Review of a minibinder against the ChbG glycoside hydrolase/deacetylase

The target was ChbG, a glycoside hydrolase/deacetylase of the UPF0249 family from Gammaproteobacteria, possibly represented here by a single domain. Its binding site consisted of largely hydrophobic helical surfaces, bordered by loops and several arginines.

Target sequence: MKPSIRVIVNADDYGYFACVSRGILACHRDGLVTATGVMANGPRFDETVAWLAQAPELDLGVHLNLSLGRPLTAALAAAPGLRDGAFDGKFAALAALASGRWPLDRVAAEWRAQIERCRAAGLRLCFLNSHEHVHMWPALWRVARALGDEFGIPHLRRVRPEWQGMQGWLRNLALGLVSMRVPDAAEPRFLGLAASGRLDEAAVRRALGGLAAGGVYELMCHPGDDDATELDAPHLRTYHAWTLERQTLCAPGLRAWCAEQGIVPCGYRDLDPGRW

Starting binder, 93 residues: DDDDDDDDDDEREIQRRTARLLDLISELGFNDDDDDDDDDDDKGFLKGLIFLVLVLVALYKEDPEGGNKAFAKLIRDLLQILIDILEKKKKKQ

Backbone model:
């Protein structure tokens, strides 16, 4: 019997919008999603975190954040490089770190607060990752790893460059350089960077086609539902193809194709039998 | 081209230029642009350059002894080149 190919299908951005969070739950119930990262500073965290009780088999982690929304801690909210008290994107965060305007102890305190908020809500936390993958920055990797060790959270996403011709070559080069400075993760092996936010069936087949038997992989996705009252700015409506990704991950043909390939959707808890 | 450059002067200048880069990133709106995976326009390419330069600064900071003066000088010069590019872009806006 050939060993199965195990794939964690991990939906980022739970708690960002109610419509996105509903779409993630629908993709777990009716589709391939097996895990989700929760944004503790997400505007809809308080409302949507209560919904997770309906999905006890959905594995949860913290989607650590330095690039979107408001910090939970006053010390970081008062730091330079924010806009009206809110994070001002990935590049502002990275530049603030690189310039010394954000001391690492303040960042660690902020990420600790994000994890603590999820724990206070009763969530069982299996993994860490971060919005826009900022934890791949070497100093932030060490902070995230130390917090994972402190809270008993065993998995930290390790992002890898994905090449589709020359598109995004500078980004991939920079990511390649920085990822050489973080420990090589044994498993799961990360997939889905190139199609991030626009994961259609062809992209899933490309990412999952030809994977090694017995391997353990993580496919990143951003499913959701559109709601014009929540997605009230044009850039939010085009940021990710939310409904497209939900339709992809719920497609019966894709599920059948995965079975034909020996691909078994699994959770993080399946990687650590006996721990949970 | 005096070789009196020391790690303290390079480190201070890298710090100053990275802080200027932060200001330019905010002024030019590179942070909230949802066109983050397309490098077929000027903004996508500049995002890639910003990311690469910031990564190189991070790698420099990972060697706190600063024994590689050539790397420090390279980072300082790359920061200035990027700043000059972004200042030019700012004037066009």
């Amino acid at each position: 019997m050939k060993p199965s190919i195990r794939v964690i299908v991990n939906a980022d951005d739970y708690g960002y919008f109610a419509c996105v969070s509903r779409g993630i739950l629908a993709c777990h119930r009716d589709g391939l999603v097996t895990a989700t990262g929760v944004m503790a500073n997400g505007p809809r965290f308080d409302e949507t975190v209560a919904w997770l009780a309906q999905a006890p088999e959905l594995d949860l982690g913290v989607h650590l954040n330095l690039s979107l929304g408001r910090p939970l801690t006053a010390a970081l909210a008062a730091a330079p490089g924010l806009r009206d008290g809110a994070f001002d994107g990935k590049f502002a965060a990275l530049a603030a770190l690189a310039s010394g305007r954000w001391p690492l102890d303040r960042v660690a305190a902020e990420w600790r607060a994000q994890i603590e908020r999820c724990r206070a809500a009763g969530l069982r936390l299996c993994f860490l990752n971060s919005h826009e993958h900022v934890h791949m920055w070497p100093a932030l990797w060490r902070v995230a790893r130390a917090l994972g060790d402190e809270f008993g959270i065993p998995h930290l996403r390790r992002v890898r460059p994905e090449w589709q011709g020359m598109q995004g070559w500078l980004r991939n080069l920079a990511l390649g350089l920085v990822s050489m400075r973080v420990p090589d993760a044994a498993e799961p092996r990360f997939l889905g960077l190139a199609a991030s936010g626009r994961l259609d069936e062809a992209a899933v087949r490309r990412a999952l086609g030809g994977l090694a038997a017995g391997g353990v992989y993580e496919l990143m996705c951003h499913p959701g539902d559109d709601d014009a009252t929540e997605l009230d700015a044009p850039h939010l409506r085009t940021y990710h193809a939310w409904t497209l990704e939900r339709q992809t991950l719920c497609a019966p043909g894709l599920r059948a194709w995965c079975a034909e390939q020996g691909i078994v959707p699994c959770g993080y808890r399946d990687l650590d039998p006996g721990r949970w | 081209d005096d070789d009196d450059d020391d790690d303290d002067d390079d480190e201070r200048e890298i710090q100053r230029r990275t802080a200027r880069l932060l200001d330019l990133i905010s002024e030019l709106g590179f942070n909230d642009d949802d066109d983050d995976d397309d490098d077929d326009d000027d903004k996508g390419f500049l995002k890639g350059l910003i990311f690469l330069v910031l990564v190189l600064v991070a790698l420099y900071k990972e060697d706190p002894e600063g024994g590689n003066k050539a790397f420090a000088k390279l980072i300082r010069d790359l920061l200035q080149i990027l700043i000059d590019i972004l200042e030019k872009k700012k004037k066009k806006q």

In the starting model, the binder's first helix lay against target A92, A95, A96 and S99. Its second helix covered target F91, L94, W137 and the stretch from L170 to R181, and an aspartate-rich loop joined the helices. All structures were computer models, and all effects on binding were predicted from them rather than measured. Each set of changes was made to the current lead, initially the starting binder.

1. Owing to T18S, the complex was predicted to strengthen. In the first helix, serine lay against target A98 and S99 just as threonine had, keeping the hydroxyl while shedding a methyl group. Nearby, binder L22 gained contact with target G81. The smaller side chain may have let the helix settle differently, although its own contacts did not explain the gain. This design became the current lead.

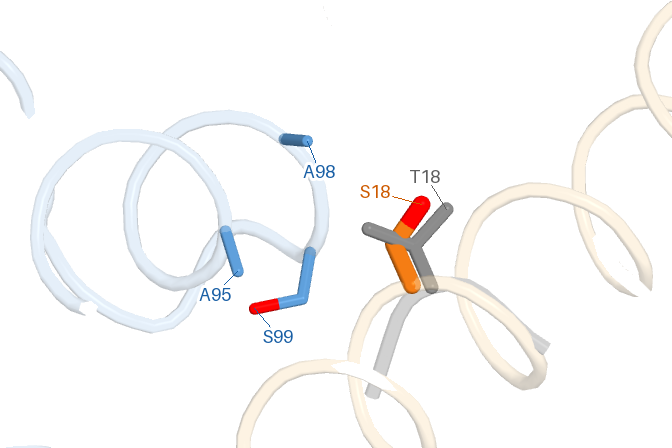
T18S is shown beside target A95, A98 and S99, with the old side chain in gray, the new one in orange and target residues in blue. In every panel, a dashed line is a polar contact in that particular model; the description keeps to bonds found in a majority of the models.

2. With D39R, the binder was predicted to perform like the current lead. The loop aspartate had only grazed target G168 and W169, and arginine found no lasting partner. Binder D34 gained a hydrogen bond to target H240, but the charge reversal brought no overall benefit and was not kept.

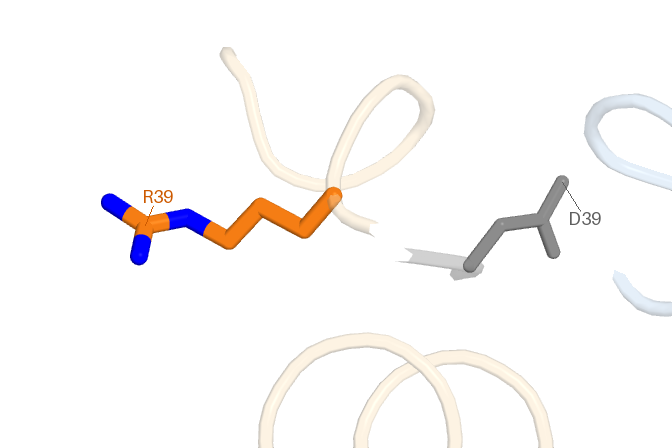
D39R is shown with the old binder laid onto the new pose and no target residue near enough to draw.

3. Incorporating D32W, D39N and D63E left predicted affinity essentially unaltered. In the loop, tryptophan replaced an acid close to target E132 and rested against target F91, while asparagine made no stable contact. In the second helix, the longer E63 formed a salt bridge with target R181. These attractive contacts may have been offset elsewhere, since binder Q15 lost its hydrogen bond to the backbone of target S99. The current lead stayed.

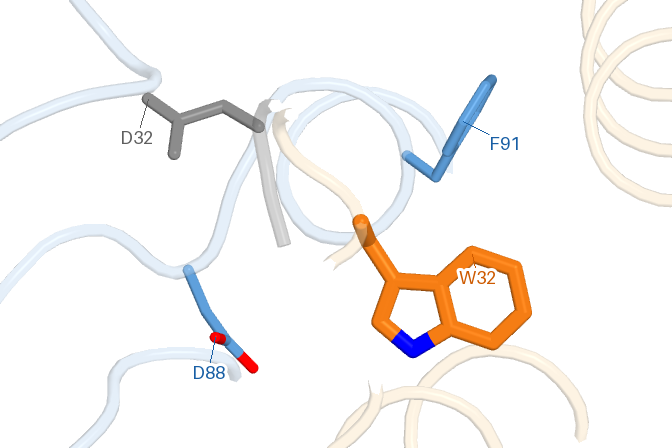
D32W appears near target D88 and F91, with the old binder overlaid on the new pose.

4. The predicted outcome of A19L was no real change in binding. Alanine in the first helix had scarcely reached target S99 and R101, whereas leucine packed against both. These polar neighbors probably offered little reward for extra hydrophobic surface, and alanine was retained.

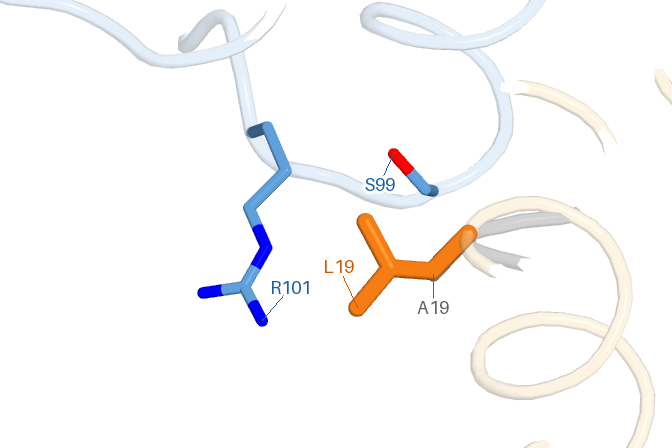
A19L is drawn with target S99 and R101.

5. With L22E, D33Y and E62N together, the modelled complex weakened. Glutamate at 22 gave up leucine's contacts with target G81 and A92 but bonded to S99 and paired with R101. The loop tyrosine reached target L68, H235 and L236. Asparagine at 62, in the second helix, reduced a salt bridge with target R142 to a hydrogen bond. Losing that charge pair, or placing an acid against the target's alanines, could have outweighed the new contacts, but neither was tested alone. The set was dropped.

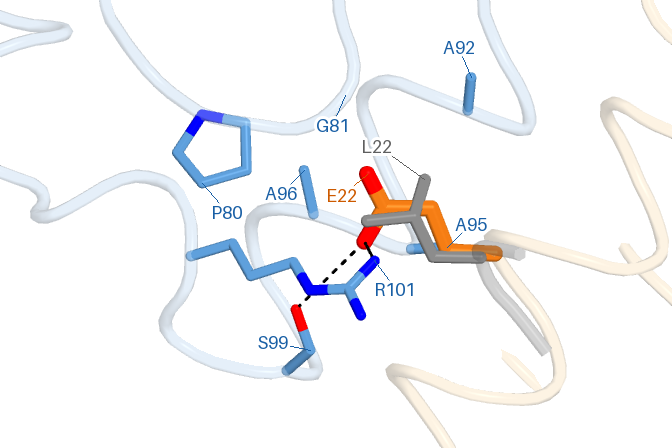
L22E is shown among target G81, A92, A95, A96, S99 and R101.

6. Carrying S18N, D38M and L52H, the binder was predicted to fall far below the current lead. Asparagine added a hydrogen bond to the backbone of target A98, and the loop methionine met target L170. In the second helix, histidine kept leucine's contacts with target L173 and A174 and bonded to the L170 backbone. However, binder F45, V57 and L59 lost contact with target L170, A98 and R181, respectively. A polar ring on this hydrophobic patch may have unsettled the helix, though the other changes could have contributed. None was kept.

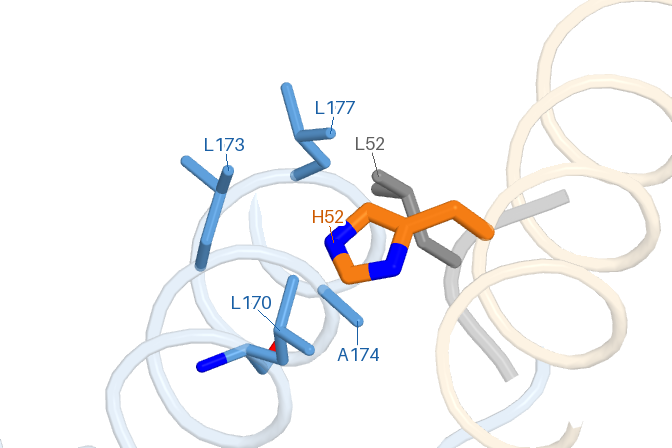
L52H appears beside target L170, L173, A174 and L177.

7. Introducing D9A, G29R and D32F had little effect on computed affinity. Position 9 in the first helix stayed out of the interface. In the loop, arginine met target R83, bringing like charges together, while phenylalanine replaced the acid near target E132 and touched G89. Binder F51 lost its contact with target F91. Gains and losses may have cancelled, and the current lead stood.

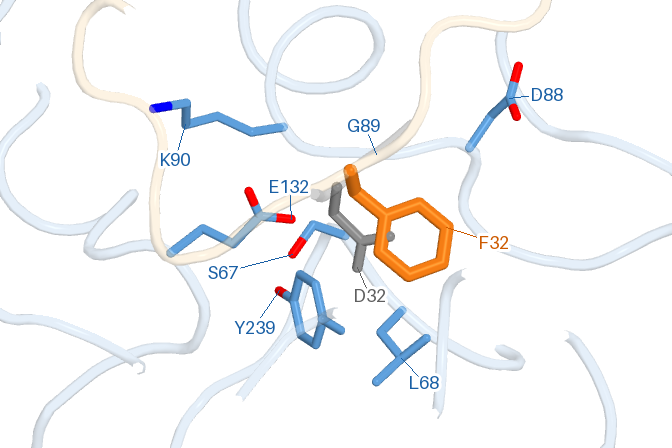
D32F is shown with surrounding target residues including D88, G89, K90 and E132.

8. The result of L22A was no appreciable shift in predicted binding. Leucine had spanned target G81, A92, A95 and A96, whereas alanine reached only A95. Binder K61 gained a hydrogen bond to the backbone of target A98. This single change suggested that a large hydrophobic side chain was dispensable at 22, but it was not carried forward.

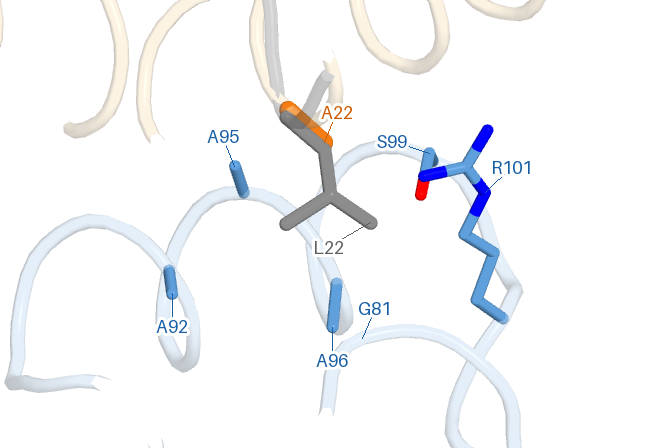
L22A is drawn among target G81, A92, A95, A96, S99 and R101.

9. After D34H, the complex was predicted to hold much as before. Histidine lay against target Y239, which the loop aspartate had only brushed, and binder E62 gained a backbone hydrogen bond with target R181. Contact between the rings apparently added little at this edge of the site, so aspartate stayed.

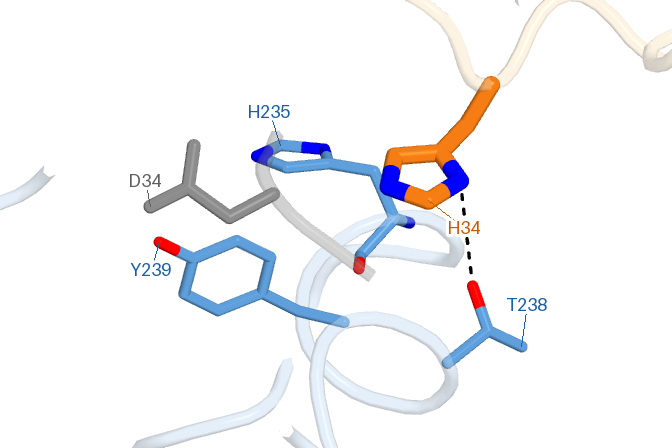
D34H appears near target H235, T238 and Y239, with the old binder superimposed on the new pose.

10. Assessed with D32E, D38N and D42P, the binder matched the current lead in predicted binding. The loop aspartates at 32 and 38 had been near target E132 and G168, and neither replacement held a contact. Position 42, at the start of the second helix, remained unengaged. Binder D33 gained contacts with target H131 and Y239 but also approached E132, so the charge repulsion may simply have moved. The changes were set aside.

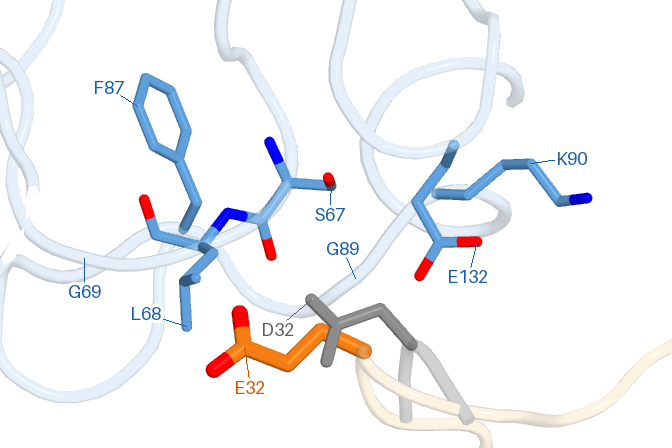
D32E is shown with target residues including S67, L68, G89, K90 and E132.

11. Incorporating L22H, S26Q and A58G raised predicted affinity. Histidine preserved packing against target A92, A95 and A96 and added a hydrogen bond to R101. One turn along, glutamine retained the backbone hydrogen bond with target R83 and reached farther than serine, bonding to D88 and the G81 backbone. In the second helix, glycine gave up alanine's packing against target W137, while binder L54 gained a backbone hydrogen bond with that tryptophan. Better polar pairing, more room beside the ring, or both could have explained the gain. All three changes passed into the current lead.

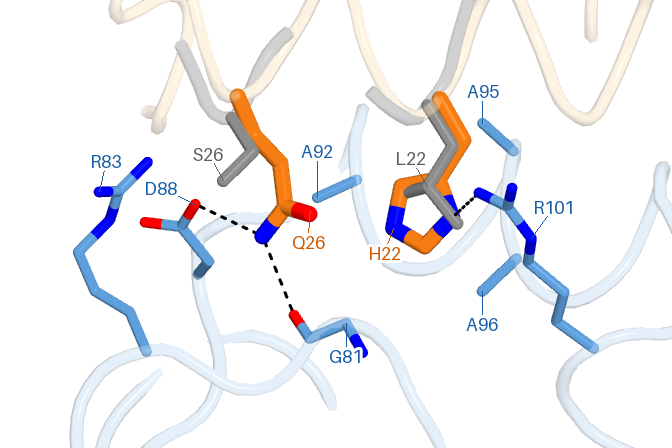
L22H and S26Q are drawn with target G81, R83, D88, A92, A95, A96 and R101.

12. The computed outcome of L52V was essentially unchanged binding. Valine kept target A174 and exchanged L173 for L170, while binder L49 gained contact with target L170, and binder L56 and L59 with target L177. This tolerance fitted the idea that the patch preferred a nonpolar side chain without requiring a particular size. Leucine was retained.

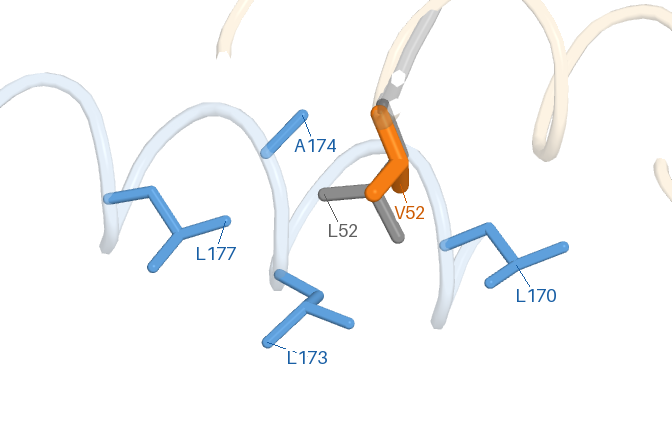
L52V is shown beside target L170, L173, A174 and L177.

13. With G29R, V55S and E62D, the complex kept about the same predicted strength. The loop arginine again met the like charge of target R83. Serine loosened the second helix's contact with target A174 and V178. Aspartate, though shorter than glutamate, preserved the salt bridge to target R142 and added another to R181, suggesting that either acid could suit this basic corner. The current lead was unchanged.

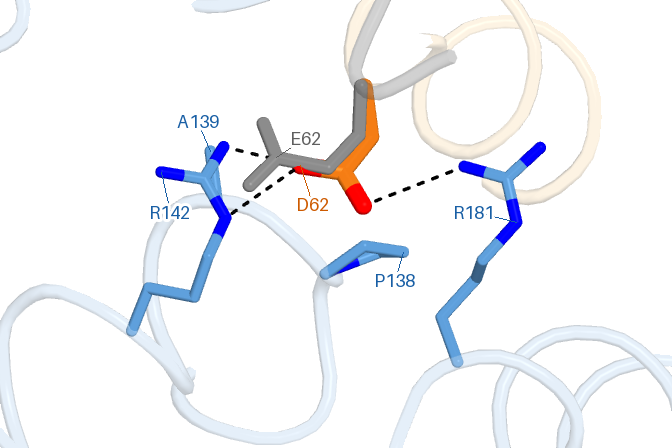
E62D appears with target P138, A139, R142 and R181.

14. Bearing Q15R, V55S and L59V, the binder was expected to perform on a par with the current lead. Arginine in the first helix made firmer contact with target S99. Serine kept target A174 but released V178, which the new valine at 59 picked up, along with M180, as it left P138. Packing appeared to have been redistributed along the second helix, and the set was not adopted.

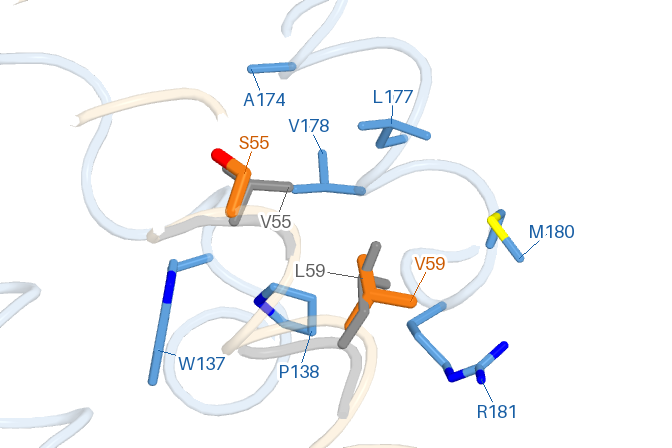
L59V and V55S are shown with target residues including P138, A174, V178, M180 and R181.

15. Combining G29R, N31G and D32E in the loop did not appreciably alter modelled affinity. Arginine once more lay against target R83, and glycine lost most of asparagine's contact with target D88. Glutamate left both the repulsive neighborhood of target E132 and the contact with F91. These loop interactions seemed to contribute little on balance, and the current lead remained.

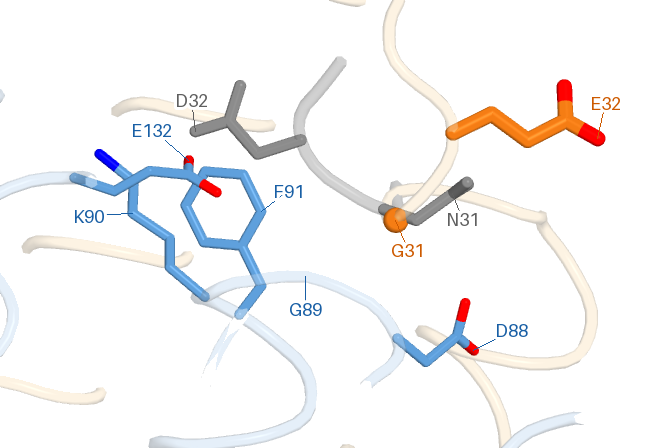
N31G and D32E are drawn near target D88, G89, K90, F91 and E132.

16. The outcome of D39L, G48I and G58I was a predicted loss of binding. Leucine forfeited the loop's hydrogen bond to the backbone of target G168. In the second helix, the isoleucines at 48 and 58 pressed against target L170 and W137, respectively. Binder F45 lost target L170, and binder F51 gained target W137 while losing R171 and L175. The added bulk may have displaced these phenylalanines, although no single change could be blamed. All were discarded.

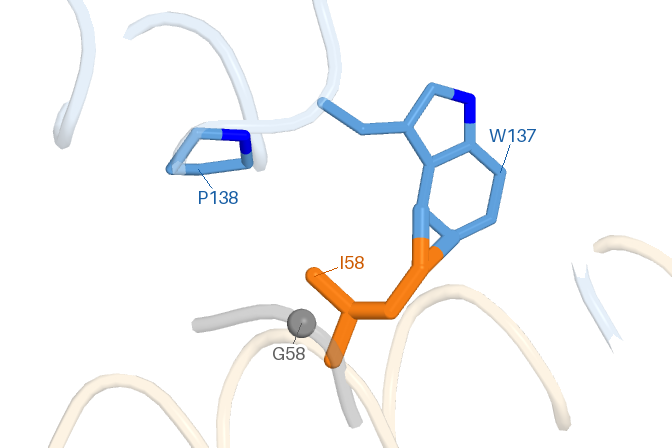
G58I is shown beside target W137 and P138.

17. Following D35T, the complex was predicted to remain about as strong. Threonine, like aspartate, only skimmed target S196 and Y239, while binder N31 gained a hydrogen bond to the backbone of target F91. The charge at this loop position appeared unimportant, and the change was not kept.

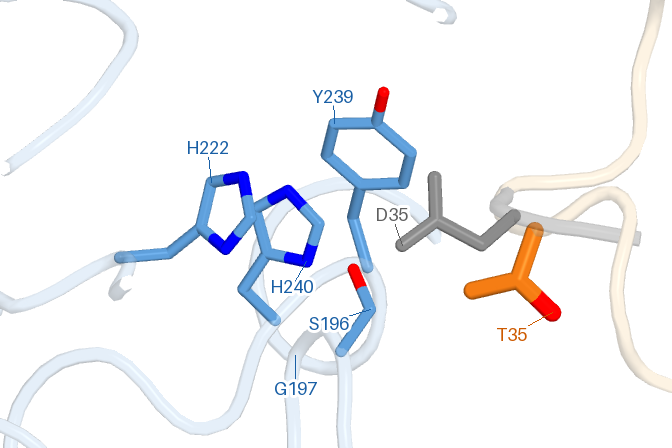
D35T appears with target S196, G197, H222, Y239 and H240.

The best binder overall was design 11, which carried T18S, L22H, S26Q and A58G. It was predicted to bind far better than the starting binder, and its interface was modelled with confidence.

Final binder: DDDDDDDDDDEREIQRRSARLHDLIQELGFNDDDDDDDDDDDKGFLKGLIFLVLVLVGLYKEDPEGGNKAFAKLIRDLLQILIDILEKKKKKQ

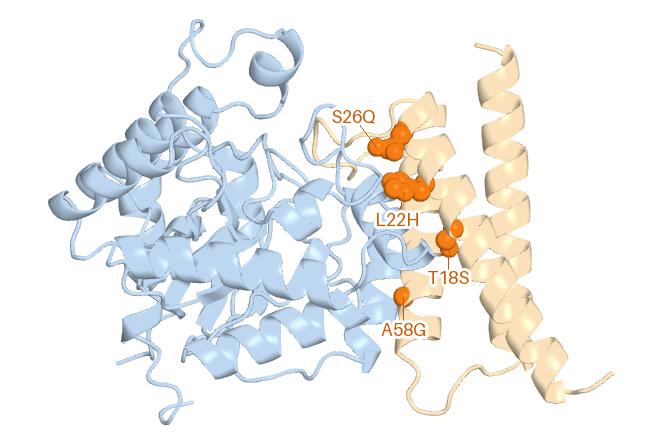
The whole final complex is shown with the target in pale blue, the binder in pale orange and side chains that differ from the start as orange spheres.

The predictions favored a hydrophobic second helix, with binder I50, F51 and L54 gathered around target F91, and binder F45, F51 and L52 along target L170 to L175. Of these, only position 52 was varied, so the others' importance was inferred from contacts. Leucine or valine served at 52, while designs with serine at 55 held level. The favored designs also kept small residues at 48 and 58, and an acid at 62 facing target R142.

On the first helix, the predictions favored serine at 18 against target A98 and S99, the only gain traced to a single change. Histidine at 22 and glutamine at 26 supplied hydrogen bonds to target R101, G81 and D88, and were favored as a set with glycine at 58. The features to avoid, each inferred from combined changes, were a polar ring at 52, bulky branched residues at 48 and 58, and an acid at 22 paired with loss of the acid at 62. No design that altered the connecting loop improved predicted binding, even when it added contacts there.